Mutations in a nanobody directed at a Pediococcus MazF-family toxin

The surface that the nanobody covers on this MazF-family toxin from Pediococcus is formed by several strands, with adjoining loops and helical residues. It mixes nonpolar side chains with charged ones and exposed backbone. All structures and binding effects described here are inferred by computation, and none is measured.

Target: MKINDIATAFVRYLKFDDGKRRPILIVKVKNEFVLAFKITSKFASKSKSVRKNYFEITQWKKANLKKPSWVNLNAQPLEFPIKMVGKSFGHLSEKDRVSFYEFLKKRY

Starting nanobody: QVQLQESGGGLVQAGGSLRLSCATSTHISSFVAMAWFRQAPGKEREFVAVLFIAEDVTDYANSVKNRFTISRDNAKNTVYLQMNSLKPEDTAVYYCAALRTYTGYRNAEYYGNWGQGTQVTVSS

Predicted complex (target, then binder):
Amino acid sequence: MKINDIATAFVRYLKFDDGKRRPILIVKVKNEFVLAFKITSKFASKSKSVRKNYFEITQWKKANLKKPSWVNLNAQPLEFPIKMVGKSFGHLSEKDRVSFYEFLKKRY
Amino acid sequence: QVQLQESGGGLVQAGGSLRLSCATSTHISSFVAMAWFRQAPGKEREFVAVLFIAEDVTDYANSVKNRFTISRDNAKNTVYLQMNSLKPEDTAVYYCAALRTYTGYRNAEYYGNWGQGTQVTVSS
Repeated sequence: MKINDIATAFVRYLKFDDGKRRPILIVKVKNEFVLAFKITSKFASKSKSVRKNYFEITQWKKANLKKPSWVNLNAQPLEFPIKMVGKSFGHLSEKDRVSFYEFLKKRY
Repeated sequence: QVQLQESGGGLVQAGGSLRLSCATSTHISSFVAMAWFRQAPGKEREFVAVLFIAEDVTDYANSVKNRFTISRDNAKNTVYLQMNSLKPEDTAVYYCAALRTYTGYRNAEYYGNWGQGTQVTVSS
């Protein structure tokens, strides 16, 4: 598992005691855990202030995603023990990796 | 307001064992994770162990790995910390905590609910 890999993790929404396996973008790898951001296809329904913190994965097909997708940077990164993370199934394209780095640089 | 109550602390000789309990006022499935932290005099509160409730996954600080085991009893809304092969360095106040997000499970700052703590003292 590497930085810029796309994998799945089960993520709960506690108010409904239900969860969803969803794609995540790996941004840091340690021996025991990873940091990741959620990937979502729900962009258009978000407010302007929320959308400005969404990074567009323009080459989502090359990343093996099934829909136009965004990386949600509105919250702190998720932190998972590695054993809670599913098998990597995709990887950001070179173009999207460069764009993502520039997007992060503007925020931090 | 969620209440967490630790019990089972005490004085024990080095090499001994203790089991801490943390009872909650709500069903433990209300949380993403439950964890134990500890604080020795003059030190910051440090991560000990976590249990991710739905996933039934655990993680441990390196200093306690293979000696401590976090577990649960859903019927009693209780989480346990089994502490074996205790060392004087394990002397601390132990805190139970609950986490509602996947952010920073090793960092006390992200835990929104805490117990009052229970003293564990390991004599040489």

Both chains are numbered sequentially, without an antibody numbering scheme. Initially, CDR1 lies against target Arg12 and Leu14, CDR2 covers target Pro81, Lys83 and Met84, and CDR3 runs along the target strand bearing Glu79. All mutations are in the nanobody, and each mutant is compared with the parent, the best design up to that point.

As a result of p.Val32Ile, predicted affinity increases. In CDR1, Val32 rests against target Leu14, while isoleucine, one carbon larger, also reaches target Arg12. Nanobody Glu55 gains contact with target Phe10. The larger nonpolar side chain probably fills the space better, and this mutant becomes the parent.

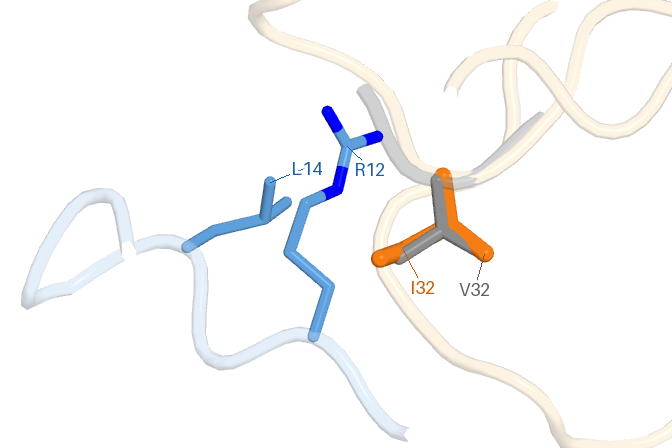
Close-up of p.Val32Ile with target Arg12 and Leu14, showing the old side chain in gray, the new in orange and target residues in blue. Each close-up shows one of several predicted models, with close polar atoms joined by dashes; a bond that most other predictions lack is treated as absent in the text.

Versus the parent, p.Ser30Asn is predicted to bind about equally well. Either small polar residue only grazes target Leu14, so this CDR1 position appears peripheral. The parent is retained.

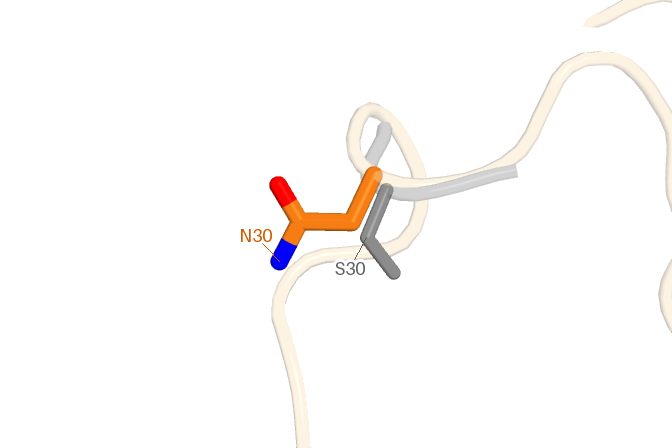
Close-up of p.Ser30Asn, with no target residue near enough to be drawn.

It seems that p.Tyr102Phe is unfavorable to predicted binding. In CDR3, Tyr102 lies among target Val11, Arg12, Leu78 and Phe80 and hydrogen-bonds to the Arg12 backbone. Phenylalanine lacks the hydroxyl, loses that bond and shifts toward target Leu14, Phe16 and Met84. Nanobody Ser29 and Phe31 also lose their backbone bonds to target Arg12, suggesting that the hydroxyl helps organize the region. The parent keeps tyrosine.

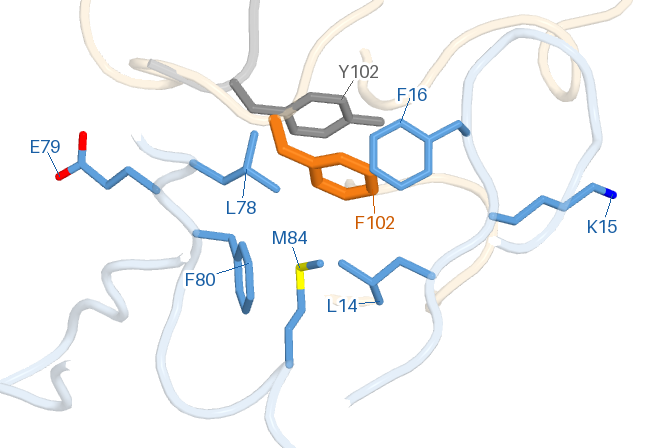
Close-up of p.Tyr102Phe with target Leu14, Phe16, Leu78, Phe80 and Met84.

With p.Gly104Ala and p.Tyr105Ser, predicted affinity falls sharply, and no reliable binding pose emerges. In the parent, both CDR3 residues hydrogen-bond to target Glu79 through their backbones, and the Tyr105 ring also covers target Phe33, Phe80 and Pro81. Serine cannot supply that surface, and alanine may crowd the backbone. Either could be responsible, and neither is kept.

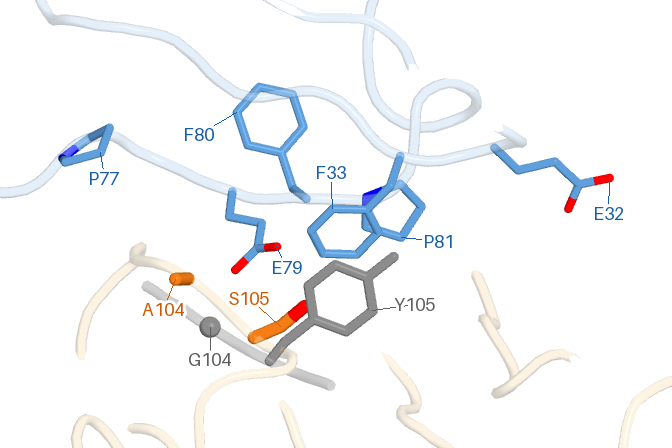
Close-up of p.Tyr105Ser and p.Gly104Ala with target Phe33, Glu79, Phe80 and Pro81.

Relative to the parent, p.Ala54Gly, p.Thr103Ile, p.Tyr105His and p.Arg106Lys together are predicted to bind far worse, with no dependable pose. Glycine removes the methyl that meets target Arg12, isoleucine cannot keep the threonine's hydrogen bond to the target Pro77 backbone, and histidine offers a smaller, more polar ring. Lysine alters the side chain that pairs with target Glu32. These effects cannot be separated, and the mutant is dropped.

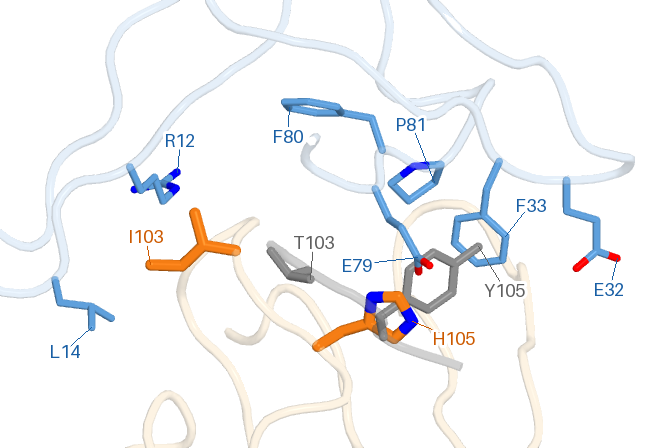
Close-up of p.Tyr105His and p.Thr103Ile with target Phe33, Glu79, Phe80 and Pro81.

The pair p.Tyr102Trp and p.Arg106His appears strongly unfavorable to predicted binding, leaving the pose unresolved. Tryptophan is bulkier than tyrosine and lacks the hydroxyl directed at the target Arg12 backbone. Histidine, shorter and mostly neutral, is a poor substitute in the salt bridge with target Glu32. Either change could contribute, and the parent stands.

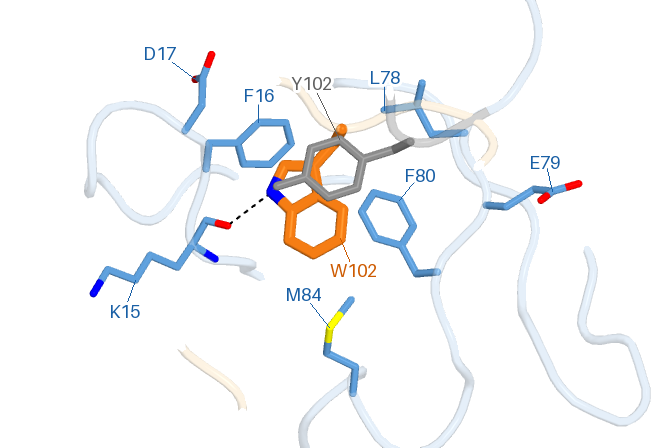
Close-up of p.Tyr102Trp with target Phe16, Leu78, Phe80 and Met84.

As a result of p.Ser29Thr, p.Phe31Ile, p.Phe52Leu and p.Thr58Ile, computed affinity drops steeply, and the nanobody cannot be placed reliably. In the parent, Ser29 and Phe31 make backbone hydrogen bonds to target Arg12, as Thr58 does to target Lys83. New branched side chains may disturb these, while leucine removes the Phe52 ring from target Pro81 and Met84. The cause is not isolated, and none is carried forward.

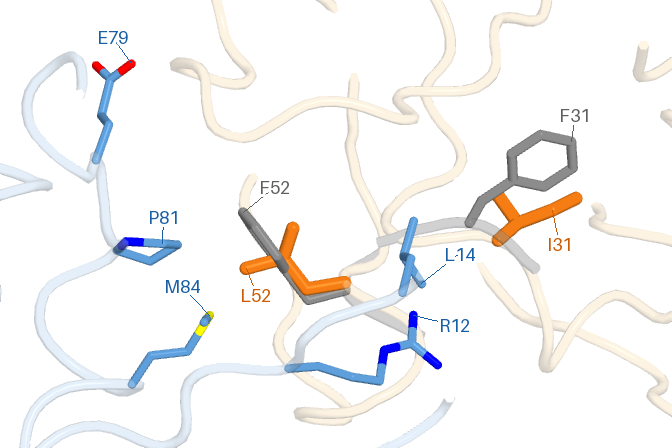
Close-up of p.Phe52Leu and p.Phe31Ile, laid onto the parent's pose, with target Arg12, Leu14, Pro81 and Met84.

Against the parent, p.Ser29Gln, p.Ile32Thr, p.Ala54Ser and p.Tyr105Val are expected to bind far worse, and their pose is uncertain. Threonine and serine put hydroxyls where nonpolar groups meet target Arg12 and Leu14, and glutamine enlarges a residue whose backbone bonds to target Arg12. Valine probably covers too little of target Phe33 and Pro81. No single mutation can be blamed, and all are discarded.

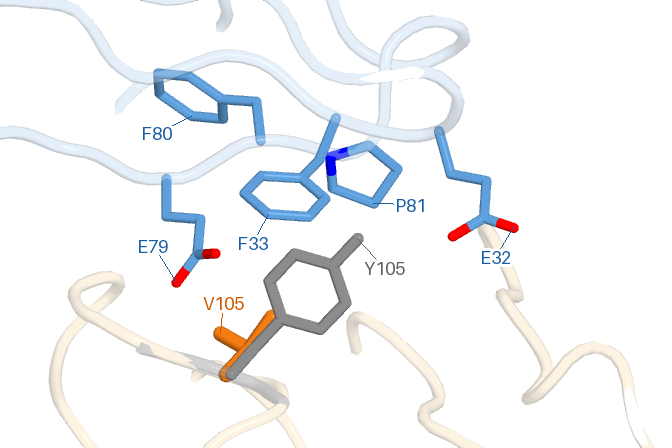
Close-up of p.Tyr105Val, laid onto the parent's pose, with target Phe33, Glu79, Phe80 and Pro81.

It seems that p.Ile32Arg with p.Tyr105Leu is very unfavorable to modelled binding, and no credible complex is obtained. Arginine brings a positive charge to a position touching target Arg12 and Leu14. Leucine is hydrophobic but lacks the flat ring that covers target Phe33 and Pro81. Either could explain the loss, and the parent is unchanged.

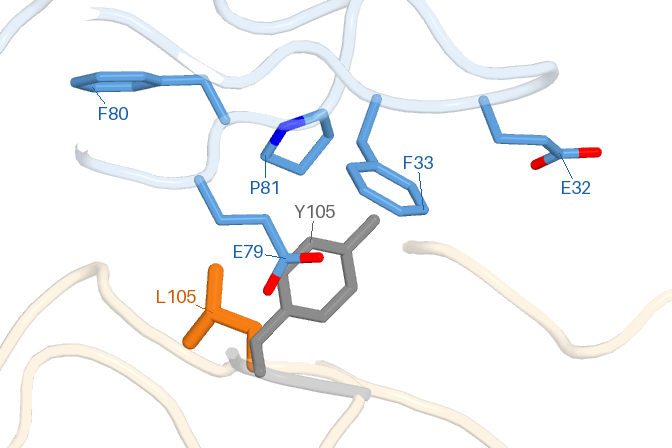
Close-up of p.Tyr105Leu with target Phe33, Glu79, Phe80 and Pro81.

Following p.Glu55Leu and p.Thr103Ser, predicted affinity decreases greatly, without a trustworthy pose. In the parent, Glu55 of CDR2 touches target Phe10 and Met84, which might be expected to suit leucine. Serine loses the methyl of Thr103, which sits against target Gln76, but keeps a hydroxyl that could bond to target Pro77. The contacts do not explain so large a loss, and neither mutation is kept.

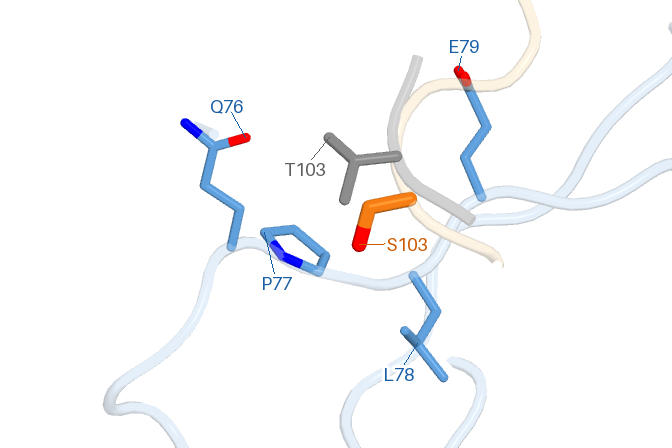
Close-up of p.Thr103Ser with target Gln76, Pro77, Leu78 and Glu79.

Versus the parent, p.Phe31Leu with p.Tyr110Lys is predicted to bind worse. Leu31 loses the backbone hydrogen bond to target Arg12 and only brushes that residue and target Leu14. In CDR3, Lys110 hydrogen-bonds to target Gln76, which tyrosine scarcely reaches, but nanobody Tyr105 loses its backbone bond to target Glu79. The losses apparently outweigh the gain, and the parent stays.

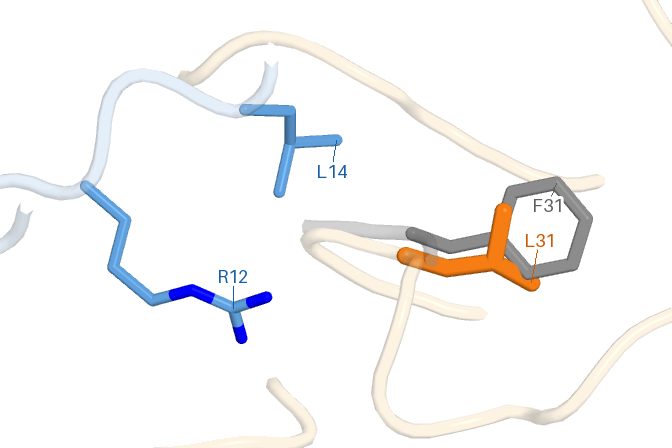
Close-up of p.Phe31Leu with target Arg12 and Leu14.

The combination of p.Thr103Ile and p.Ala108Pro appears favorable to predicted binding. Ile103 gives up the hydrogen bond to the target Pro77 backbone but stays against target Gln76, to which nanobody Tyr110 now hydrogen-bonds. Residue 108 has no lasting target contact before or after, although proline may stiffen CDR3. Their shares of the gain are unknown, and both enter the new parent.

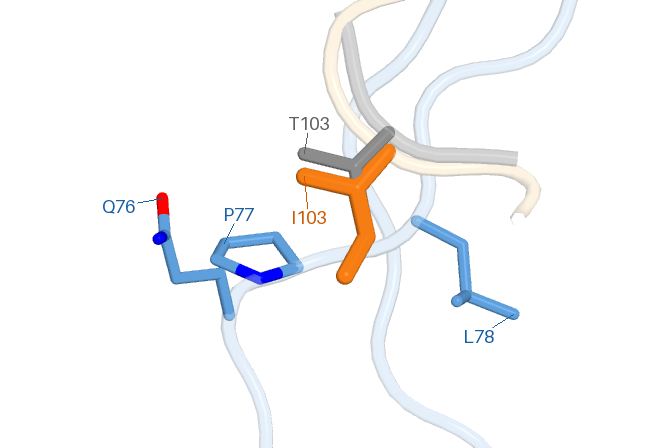
Close-up of p.Thr103Ile with target Gln76, Pro77 and Leu78.

With p.Gly112Ala, predicted affinity roughly holds. Neither residue makes persistent contact with the target, and this part of CDR3 seems to accommodate a methyl without benefit. The parent keeps glycine.

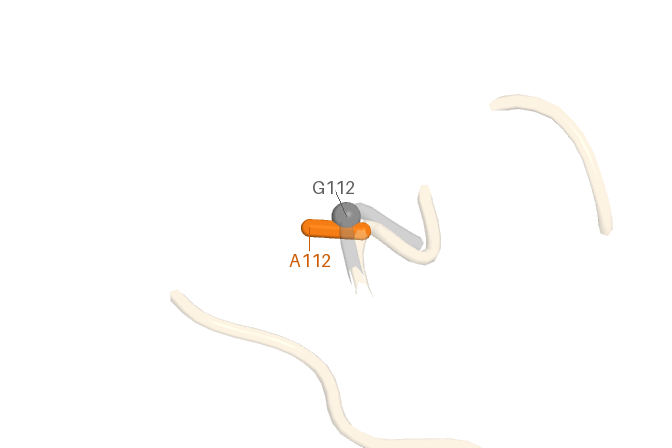
Close-up of p.Gly112Ala, with no target residue near enough to be drawn.

Compared with the parent, p.Phe52Met is predicted to bind far worse. Methionine still meets target Pro81 and Met84, and CDR3 gains contacts with target Glu79. However, nanobody Ser29 and Ala54 lose their contacts with target Arg12, and Glu55 leaves target Phe10. The rigid ring probably braces the surrounding loops as a flexible chain cannot, and Phe52 is retained.

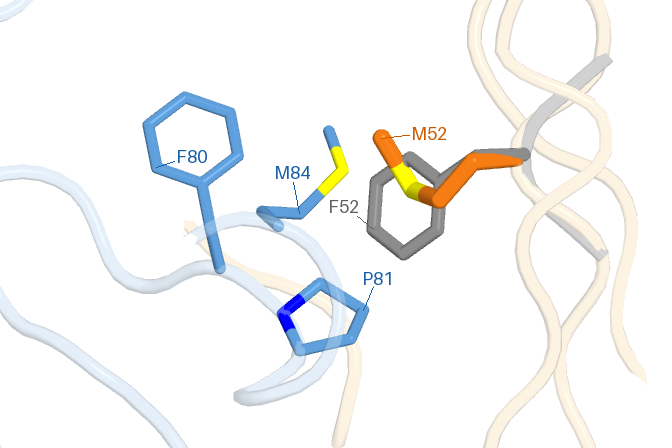
Close-up of p.Phe52Met, with the parent laid onto the new pose, showing target Phe80, Pro81 and Met84.

It seems that p.Ser29Thr with p.Tyr105Asp is highly unfavorable to computed binding, and no convincing pose is found. Threonine adds a methyl beside the backbone bond to target Arg12. Aspartate removes the ring from target Phe33 and Pro81 and brings a negative charge near target Glu79, making it the likelier, though unproven, cause. Both are discarded.

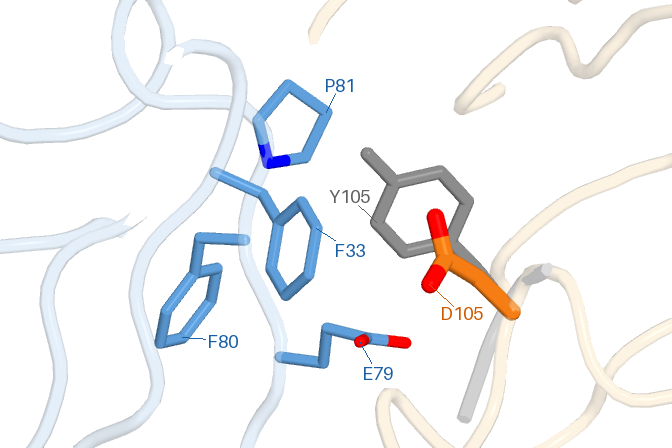
Close-up of p.Tyr105Asp, laid onto the parent's pose, with target Phe33, Glu79, Phe80 and Pro81.

As a result of p.Ile28Leu, p.Ser29Arg, p.Ala54Val and p.Asp56Gly, predicted affinity increases. Arg29 keeps the backbone hydrogen bond to target Arg12 and adds a salt bridge to target Asp17. Val54 presents a larger nonpolar group to target Arg12, while positions 28 and 56 remain without sustained contact. The salt bridge is a plausible contributor but is not tested alone, and all four mutations pass into the new parent.

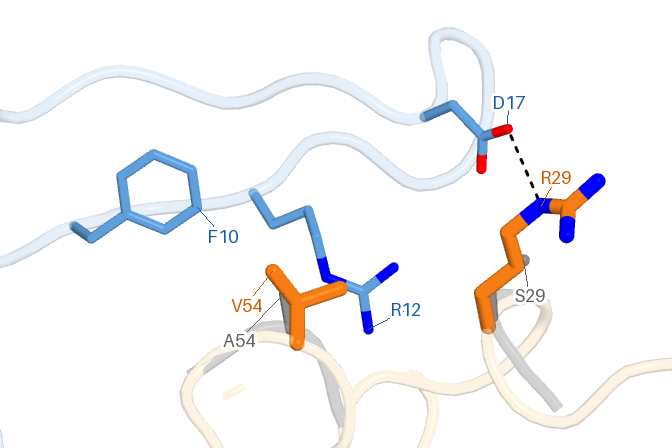
Close-up of p.Ser29Arg and p.Ala54Val with target Phe10, Arg12 and Asp17.

Versus the parent, p.Ile32Asp with p.Ile103Leu is expected to bind far worse, with no well-defined pose. Aspartate puts a charge where isoleucine lies against target Leu14 and Arg12, and leucine changes the branching beside target Gln76. Losing the nonpolar contact at position 32 is the more plausible cause, although it is not isolated. The parent is retained.

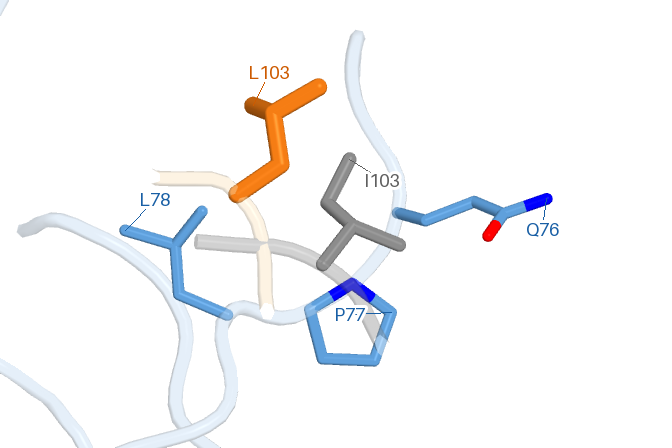
Close-up of p.Ile103Leu with target Gln76, Pro77 and Leu78.

The best design carries p.Ile28Leu, p.Ser29Arg, p.Val32Ile, p.Ala54Val, p.Asp56Gly, p.Thr103Ile and p.Ala108Pro. It is predicted to bind far better than the starting nanobody, through a confidently modelled interface.

Final nanobody: QVQLQESGGGLVQAGGSLRLSCATSTHLRSFIAMAWFRQAPGKEREFVAVLFIVEGVTDYANSVKNRFTISRDNAKNTVYLQMNSLKPEDTAVYYCAALRTYIGYRNPEYYGNWGQGTQVTVSS

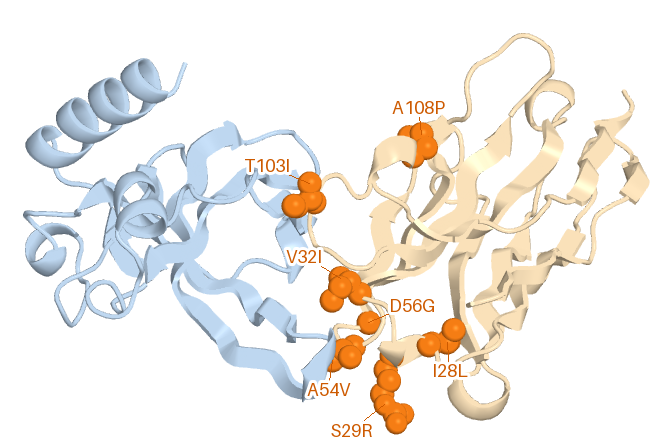
The whole final complex, with the target in pale blue, the nanobody in pale orange and side chains that differ from the start as orange spheres.

Against this target, the predictions favor an aromatic core in the nanobody: Tyr102 with its hydroxyl at the target Arg12 backbone, rigid Phe52 on target Pro81 and Met84, and Tyr105 over target Phe33 and Pro81. The evidence is direct for the first two, whereas Tyr105 is replaced only alongside other mutations, always with a large predicted loss. Nonpolar Ile32 is favored against target Arg12 and Leu14. Arg29 near target Asp17, Val54 on target Arg12 and Ile103 on target Gln76 are supported only in combinations, and positions 30 and 112 tolerate the small changes tried. The predictions favor preserving the backbone hydrogen bonds from CDR1 to target Arg12 and from CDR3 to target Glu79. They argue against removing the core rings or the Tyr102 hydroxyl and, less directly, against polar or charged side chains at position 32.